Designing a minibinder for an aromatic-ring-hydroxylating dioxygenase beta subunit

The surface covered by the starting binder is a largely helical patch with hydrophobic side chains, positive charges and neighbouring loops. It belongs to the beta subunit of an aromatic-ring-hydroxylating dioxygenase from unclassified Burkholderiales.

Target sequence: MEQTETLKTPATAAAQTATGKQIRHGEPVYNELMHFLIEEAHLLDSALYKQWVGLLAEDVMISMPVRQTVNRKRGDGRSQLCWLYDDKAALTFKALRYLGDSAWADDPPSRIRRMITNVRVHETKVPEEYLVQSYLQLQRNSGNQHNFTTFSARRDDIMRRSGTGWLIAQRDILVDQAVLGQPNLGFMI

Starting binder, 66 residues: MSEAEKRKLFDQQMPVYYLYANGRINSRQAMAKVKAIAGERDVYEVLDILFDGLPEEGPKWKRRHN

Here is the predicted structure of the unmutated complex.
């Protein structure tokens, strides 16, 4: 009765849990990474996209997989459907587009606020990289509308120490909602 | 790098930017074209010239009555 459920909890998932020491709120590394997340959100909310690209590792990958794929027979590894799957080149050109002519980028008359909370930090097997999990709530408001449009997600980040600062090496975005197509997001996550 | 060189590199990159922004090429194709423009220069240093010709801040919602 119990063996099948235990075996469905993969040993790799349990081993990942066993290898990651949690860094608690108030410890120096936690405080640095919390500050990094706060400053990143500030750059994006201020539309400072060139500075935001400066936070990306050369080998960065940001992805947003489709939650709960029902068609597992179509290939599970490389065929995982993603709303976003961007390397540094893709993210750099996205930043350039958002700085350019509004006809070529998302240009709603909107105000965006990013709220980052529930931050958890763990060591990884790589000494200079940390697993940083956070919740993102992003709200958009246009000046002519009463309501907010919201986006809610969990982010699993690999943050890499670089000198006295930090770089985003990986970001996996797990959307809480059924977010429609990538071209319609119109913002960095 | 001189201001004249920067202006030339900026002008060479603008067609690539428009192809990307119009969806005619993807980011990998755009990067390959910028690498060709950059030659032996660091490609991100050349891309910084394009960034510098664009606004420091992207468009944001603003009230008009101030």

All structures here are computer models, and all binding effects are predictions drawn from them rather than measurements.

At the outset, binder Y17, L50 and F51 rest against target L96, while binder Y20, S27, A30 and M31 surround target F93. Binder D52 forms a salt bridge with target K50, and binder W61 reaches the region around target R111. Each candidate is made from the best design so far and compared with it. Mutations are always in the binder, and target residues are labelled as such.

1. N22→Y in helix 1 and V43→P in helix 3 give a predicted gain. Neither position holds a steady contact before or after, but binder A21 gains a backbone hydrogen bond to target R97. The benefit may be indirect, through how the helices sit, and cannot be assigned to either mutation. Both are carried forward.

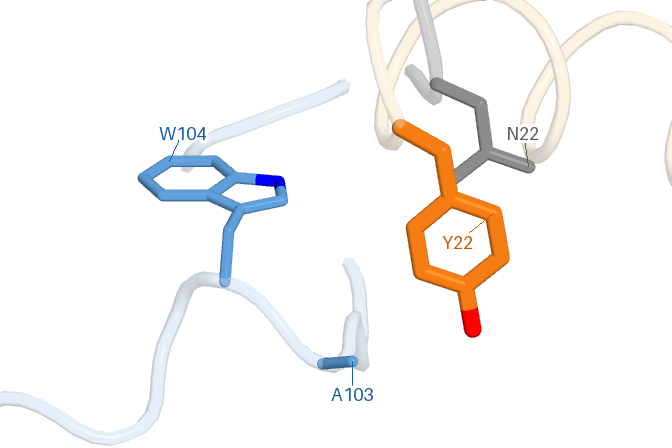
N22→Y near target A103 and W104, with the old side chain gray, the new one orange and target residues blue, as in all the close-ups. Only one of the repeated predictions is pictured each time, with dashes for its possible hydrogen bonds; only those that persist from model to model count as bonds in the text.

2. With L50→Y and W61→F, both in helix 3, predicted affinity decreases sharply. Y50 still touches target L96, and F61 keeps target R111 while adding target P109. However, binder D52 loses its salt bridge and binder Y44 leaves target T92, suggesting that the new rings disturb the helix's fit. Neither is kept.

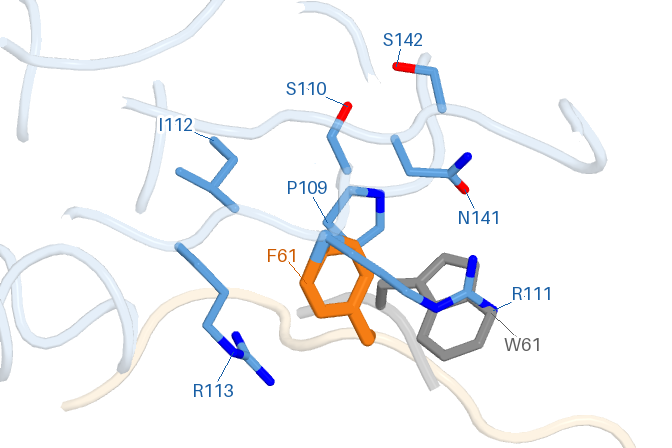
W61→F beside target P109, S110 and R111.

3. D52→N and E57→K in helix 3 bring a large predicted loss and are discarded. Neutral N52 only grazes target K50, K57 gives up the contact with target L48, and the binder shifts. Losing the charge pair is a plausible cause, though the charge reversal at 57 may contribute.

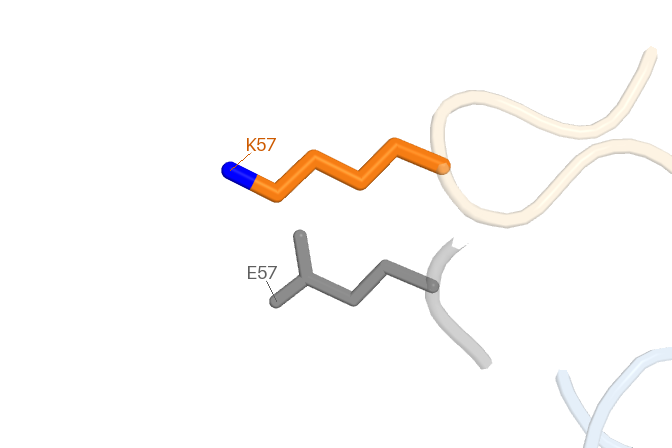
E57→K, with the old binder overlaid on the new pose and no target residue close enough to draw.

4. The helix 3 pair F51→Y and D52→E lowers predicted affinity greatly and is dropped. No reliable binding arrangement emerges. F51 had nestled among target K50, T92, A95, L96 and L99, mostly nonpolar surroundings that may suit a hydroxyl poorly. Glutamate keeps the charge at 52 but changes its reach.

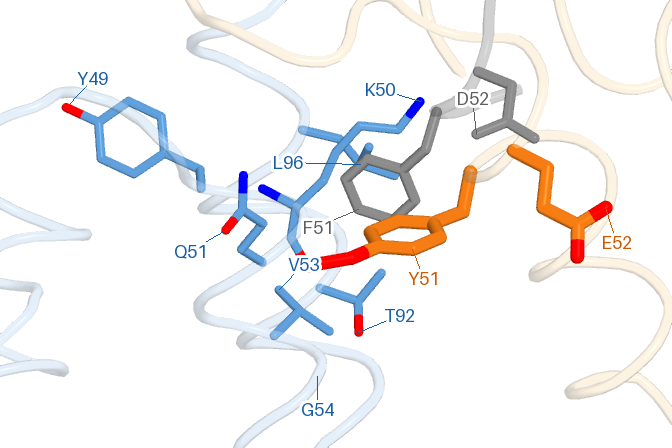
F51→Y and D52→E near target Y49, K50, T92 and L96.

5. For L47→F and E57→D in helix 3, the predicted loss is large, so neither stays. L47 touched target F93, and the larger ring also reaches target T92 and L96, while D57 lets go of target L48. The binder shifts, and its M31 and Y44 lose contacts. Extra bulk at one position may cost packing elsewhere.

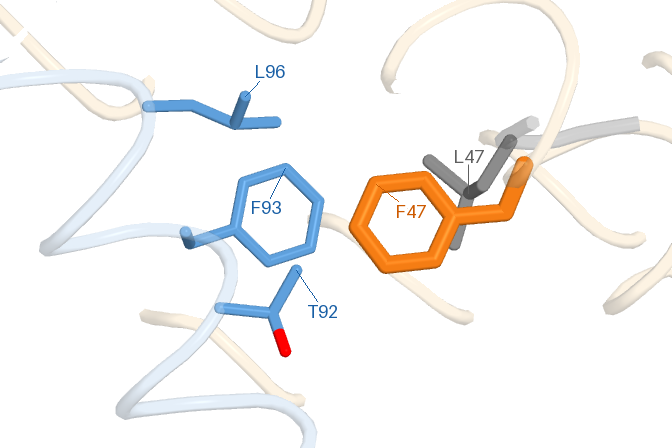
L47→F beside target T92, F93 and L96, with the old binder overlaid on the new pose.

6. R41→Y in a loop and W61→Y in helix 3 decrease predicted affinity steeply and are set aside. Position 41 has no lasting contact in either form, and Y61 still meets target R111. Hydrogen bonds to target R97 and Q51 disappear, as does the salt bridge, but the local contacts do not explain why.

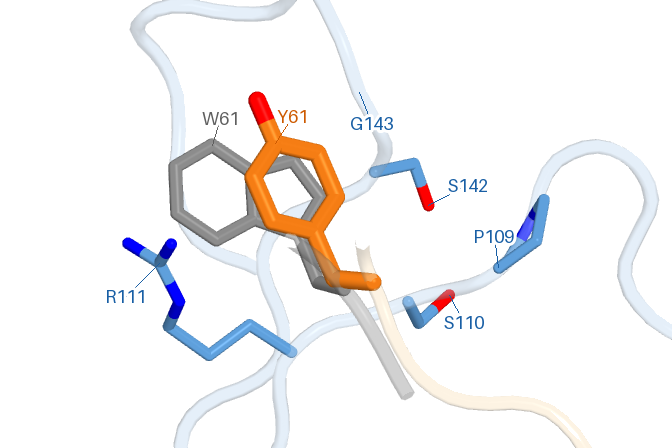
W61→Y beside target P109, S110 and R111.

7. With P59→K in helix 3, predicted affinity increases. Proline lay against target P109, whereas lysine merely brushes target A103. The binder repositions: its D48 and D52 now pack against target K50, and its F51 gains target Y49 while releasing target L99. Proline lacks the backbone NH that helices use for hydrogen bonding, so its removal may let this segment settle differently. K59 joins the best design so far.

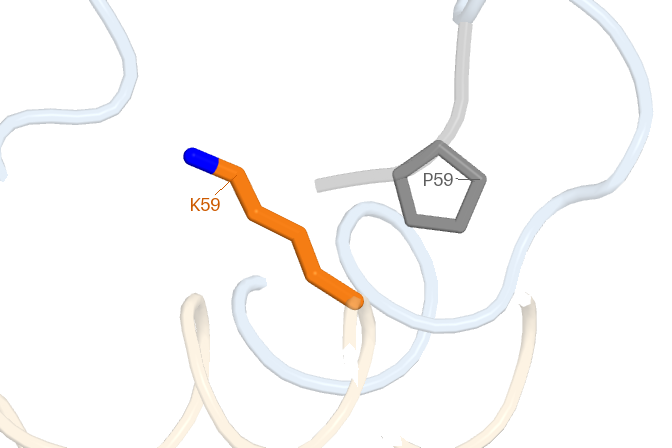
P59→K, with the old binder overlaid on the new pose and no target residue within drawing range.

8. W61→Y, on its own in helix 3, leaves predicted affinity about the same. In the new pose W61 lies against target W104, which the smaller tyrosine hardly reaches. That contact appears to contribute little. W61 stays.

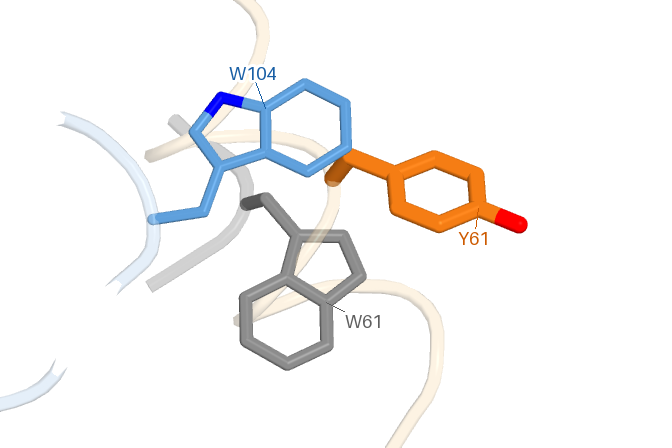
W61→Y beside target W104.

9. A large predicted loss follows S27→R in helix 2 and F51→L in helix 3. The model finds no convincing pose. Arginine may crowd the spot where serine met target A90 and F93, and leucine may underfill the space by target A95 and L96. Neither is retained.

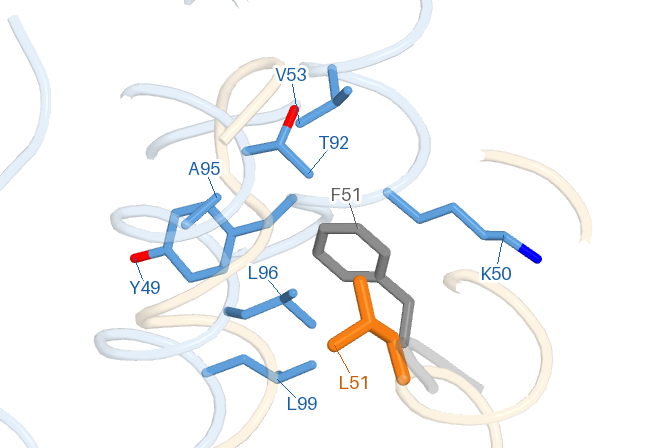
F51→L near target Y49, A95 and L96, with the variant overlaid on the earlier design's pose.

10. L47→Q and F51→W in helix 3 cause a steep predicted loss and are dropped. Polar Q47 only skims target F93, where leucine had packed. W51 adds target V53 and L99 to the old contacts, but binder S27 and Y44 lose packing. The larger ring may wedge the helices away from the surface.

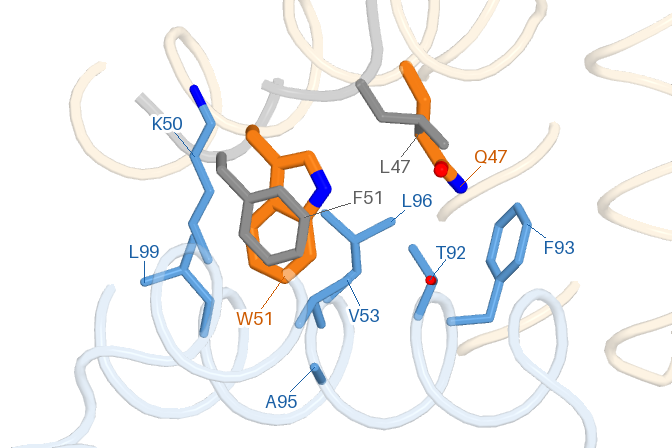
F51→W and L47→Q among target K50, T92, F93 and L96.

11. After F51→N and D52→I in helix 3, predicted affinity falls far, and both are discarded. No dependable pose is found. The pair puts a polar group where the ring met target A95 and L96, and a hydrocarbon beside charged target K50. Either mismatch could be responsible.

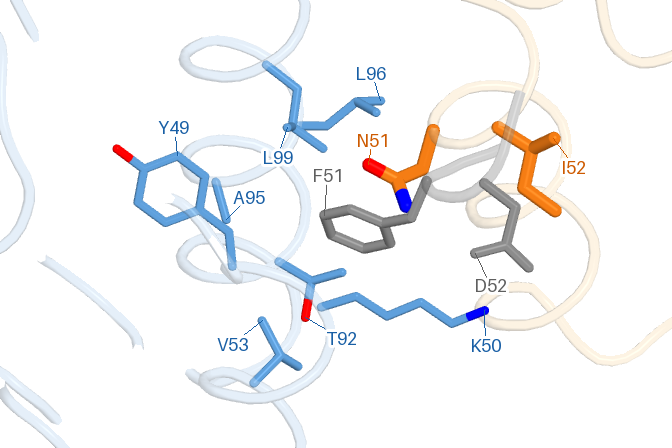
F51→N and D52→I near target K50, A95 and L96.

12. L54→M and K62→E in helix 3 make little predicted difference and are not adopted. Methionine preserves leucine's hydrophobic packing on target L99 and W104 and adds a backbone hydrogen bond to the latter. E62 loses lysine's hydrogen bonds to the backbone of target A103 and A105, and sits near the like charge of target D106. The effects may be small, or may cancel.

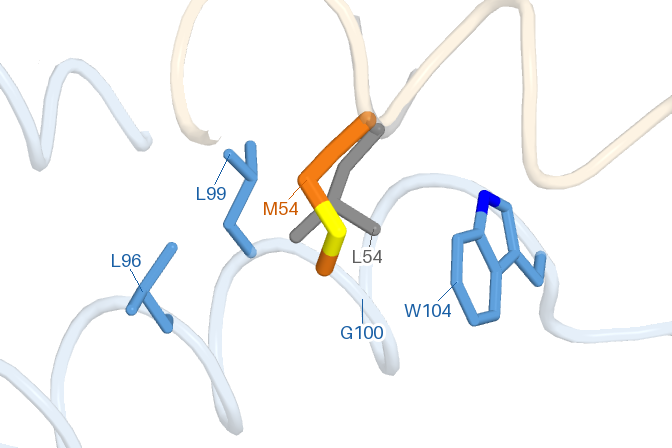
L54→M beside target L96, L99 and W104.

13. Predicted affinity drops heavily with D52→A and L54→V in helix 3. Alanine cannot form the salt bridge, and the shorter valine loses target W104 while touching target L96 and L99. The pose shifts, and new backbone hydrogen bonds to target K50 apparently fail to compensate. Both mutations are left behind.

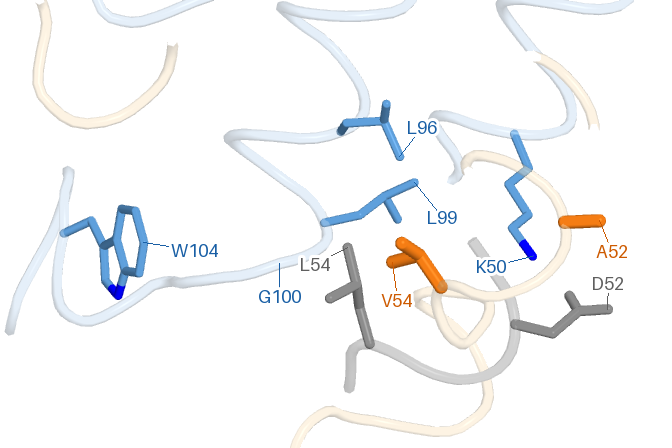
L54→V and D52→A near target K50, L99 and W104.

14. A30→Q in helix 2 produces a large predicted loss. Both side chains touch target F93, so the contacts alone offer no explanation. A small methyl group probably fits against this ring better than a long polar side chain. A30 remains.

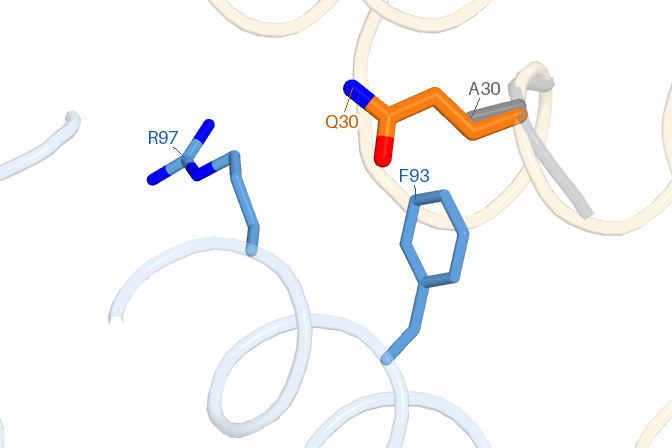
A30→Q near target F93 and R97, with the old binder overlaid on the new pose.

15. Y44→V and L50→Y in helix 3 reduce predicted affinity greatly and are not kept. The binder has no well-defined placement. Valine may be too short to span target K88 and T92 as tyrosine did. L50→Y, beside target L96, also featured in candidate 2's predicted loss, but is never tested alone.

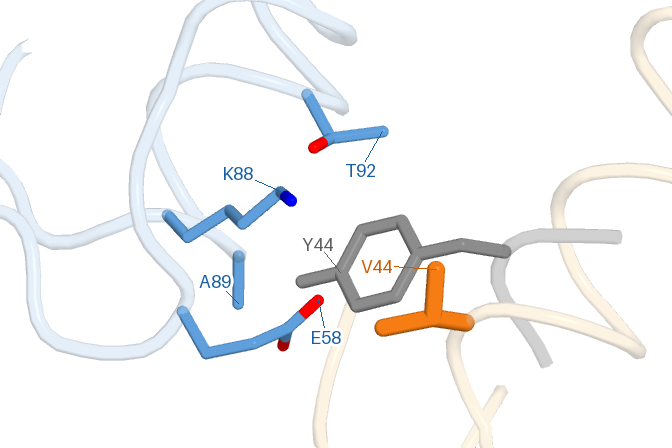
Y44→V near target K88, A89 and T92.

16. D48→N and F51→E in helix 3 yield a predicted loss and are dropped. N48 still touches target K50, now without a complementary charge. E51 hydrogen bonds to that residue's backbone but loses target T92 and A95. A carboxylate is probably a poor substitute for the ring in this setting.

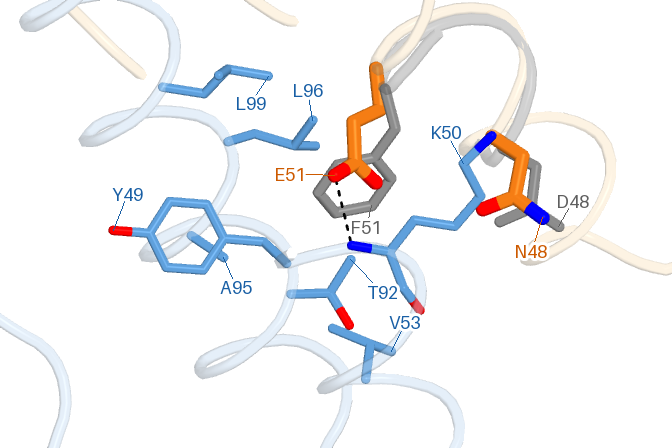
F51→E and D48→N near target K50, T92 and A95.

17. With F51→Q alone in helix 3, predicted affinity decreases. Glutamine keeps target K50 and L96 and hydrogen bonds to the former's backbone, but loses target Y49, T92 and A95. This isolated change suggests that the ring's broad packing is worth more than the hydrogen bond. F51 stays.

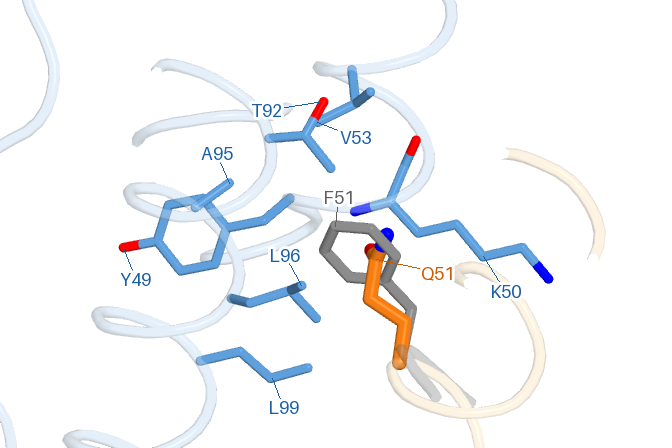
F51→Q among target Y49, K50, T92, A95 and L96.

18. G58→A and W61→R in helix 3 leave predicted affinity essentially unchanged. Alanine's methyl group rests on target A103, which glycine scarcely reached, while R61 and binder E57 lose contact with target W104. As in candidate 8, the tryptophan at 61 seems dispensable. Neither mutation is carried forward.

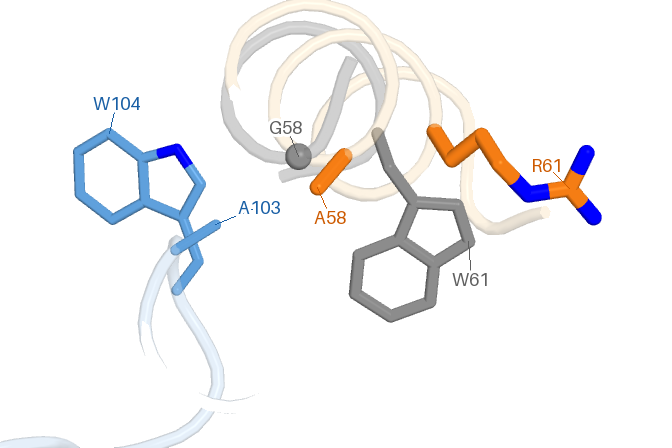
G58→A and W61→R near target A103 and W104.

The best design overall is candidate 7, carrying N22→Y, V43→P and P59→K. Its modelled interface is confident, and its predicted affinity is far above that of the start.

Final binder: MSEAEKRKLFDQQMPVYYLYAYGRINSRQAMAKVKAIAGERDPYEVLDILFDGLPEEGKKWKRRHN

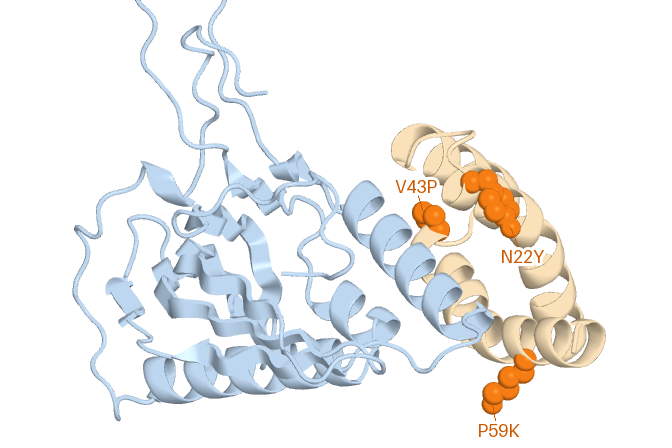
The whole final complex, with the target pale blue, the binder pale orange and the side chains that differ from the start as orange spheres.

For this target, the predictions favor close hydrophobic packing around target F93 and L96, with an acidic partner for target K50. The clearest preferences, supported by single mutations, are phenylalanine at binder position 51 and a small alanine at 30. Paired mutations give less certain support for aspartate at 52, leucines at 47 and 50, tyrosine at 44 against target K88 and T92, a small residue at 27, and leucine or methionine at 54 against target L99 and W104.

The predictions also favor lysine over proline at binder position 59, and the Y22 and P43 pair, although none of these makes a firm contact itself. Position 61 is tolerant in the final pose. The changes to avoid are replacing the ring at 51, adding bulk beside target F93, and giving up the salt bridge to target K50.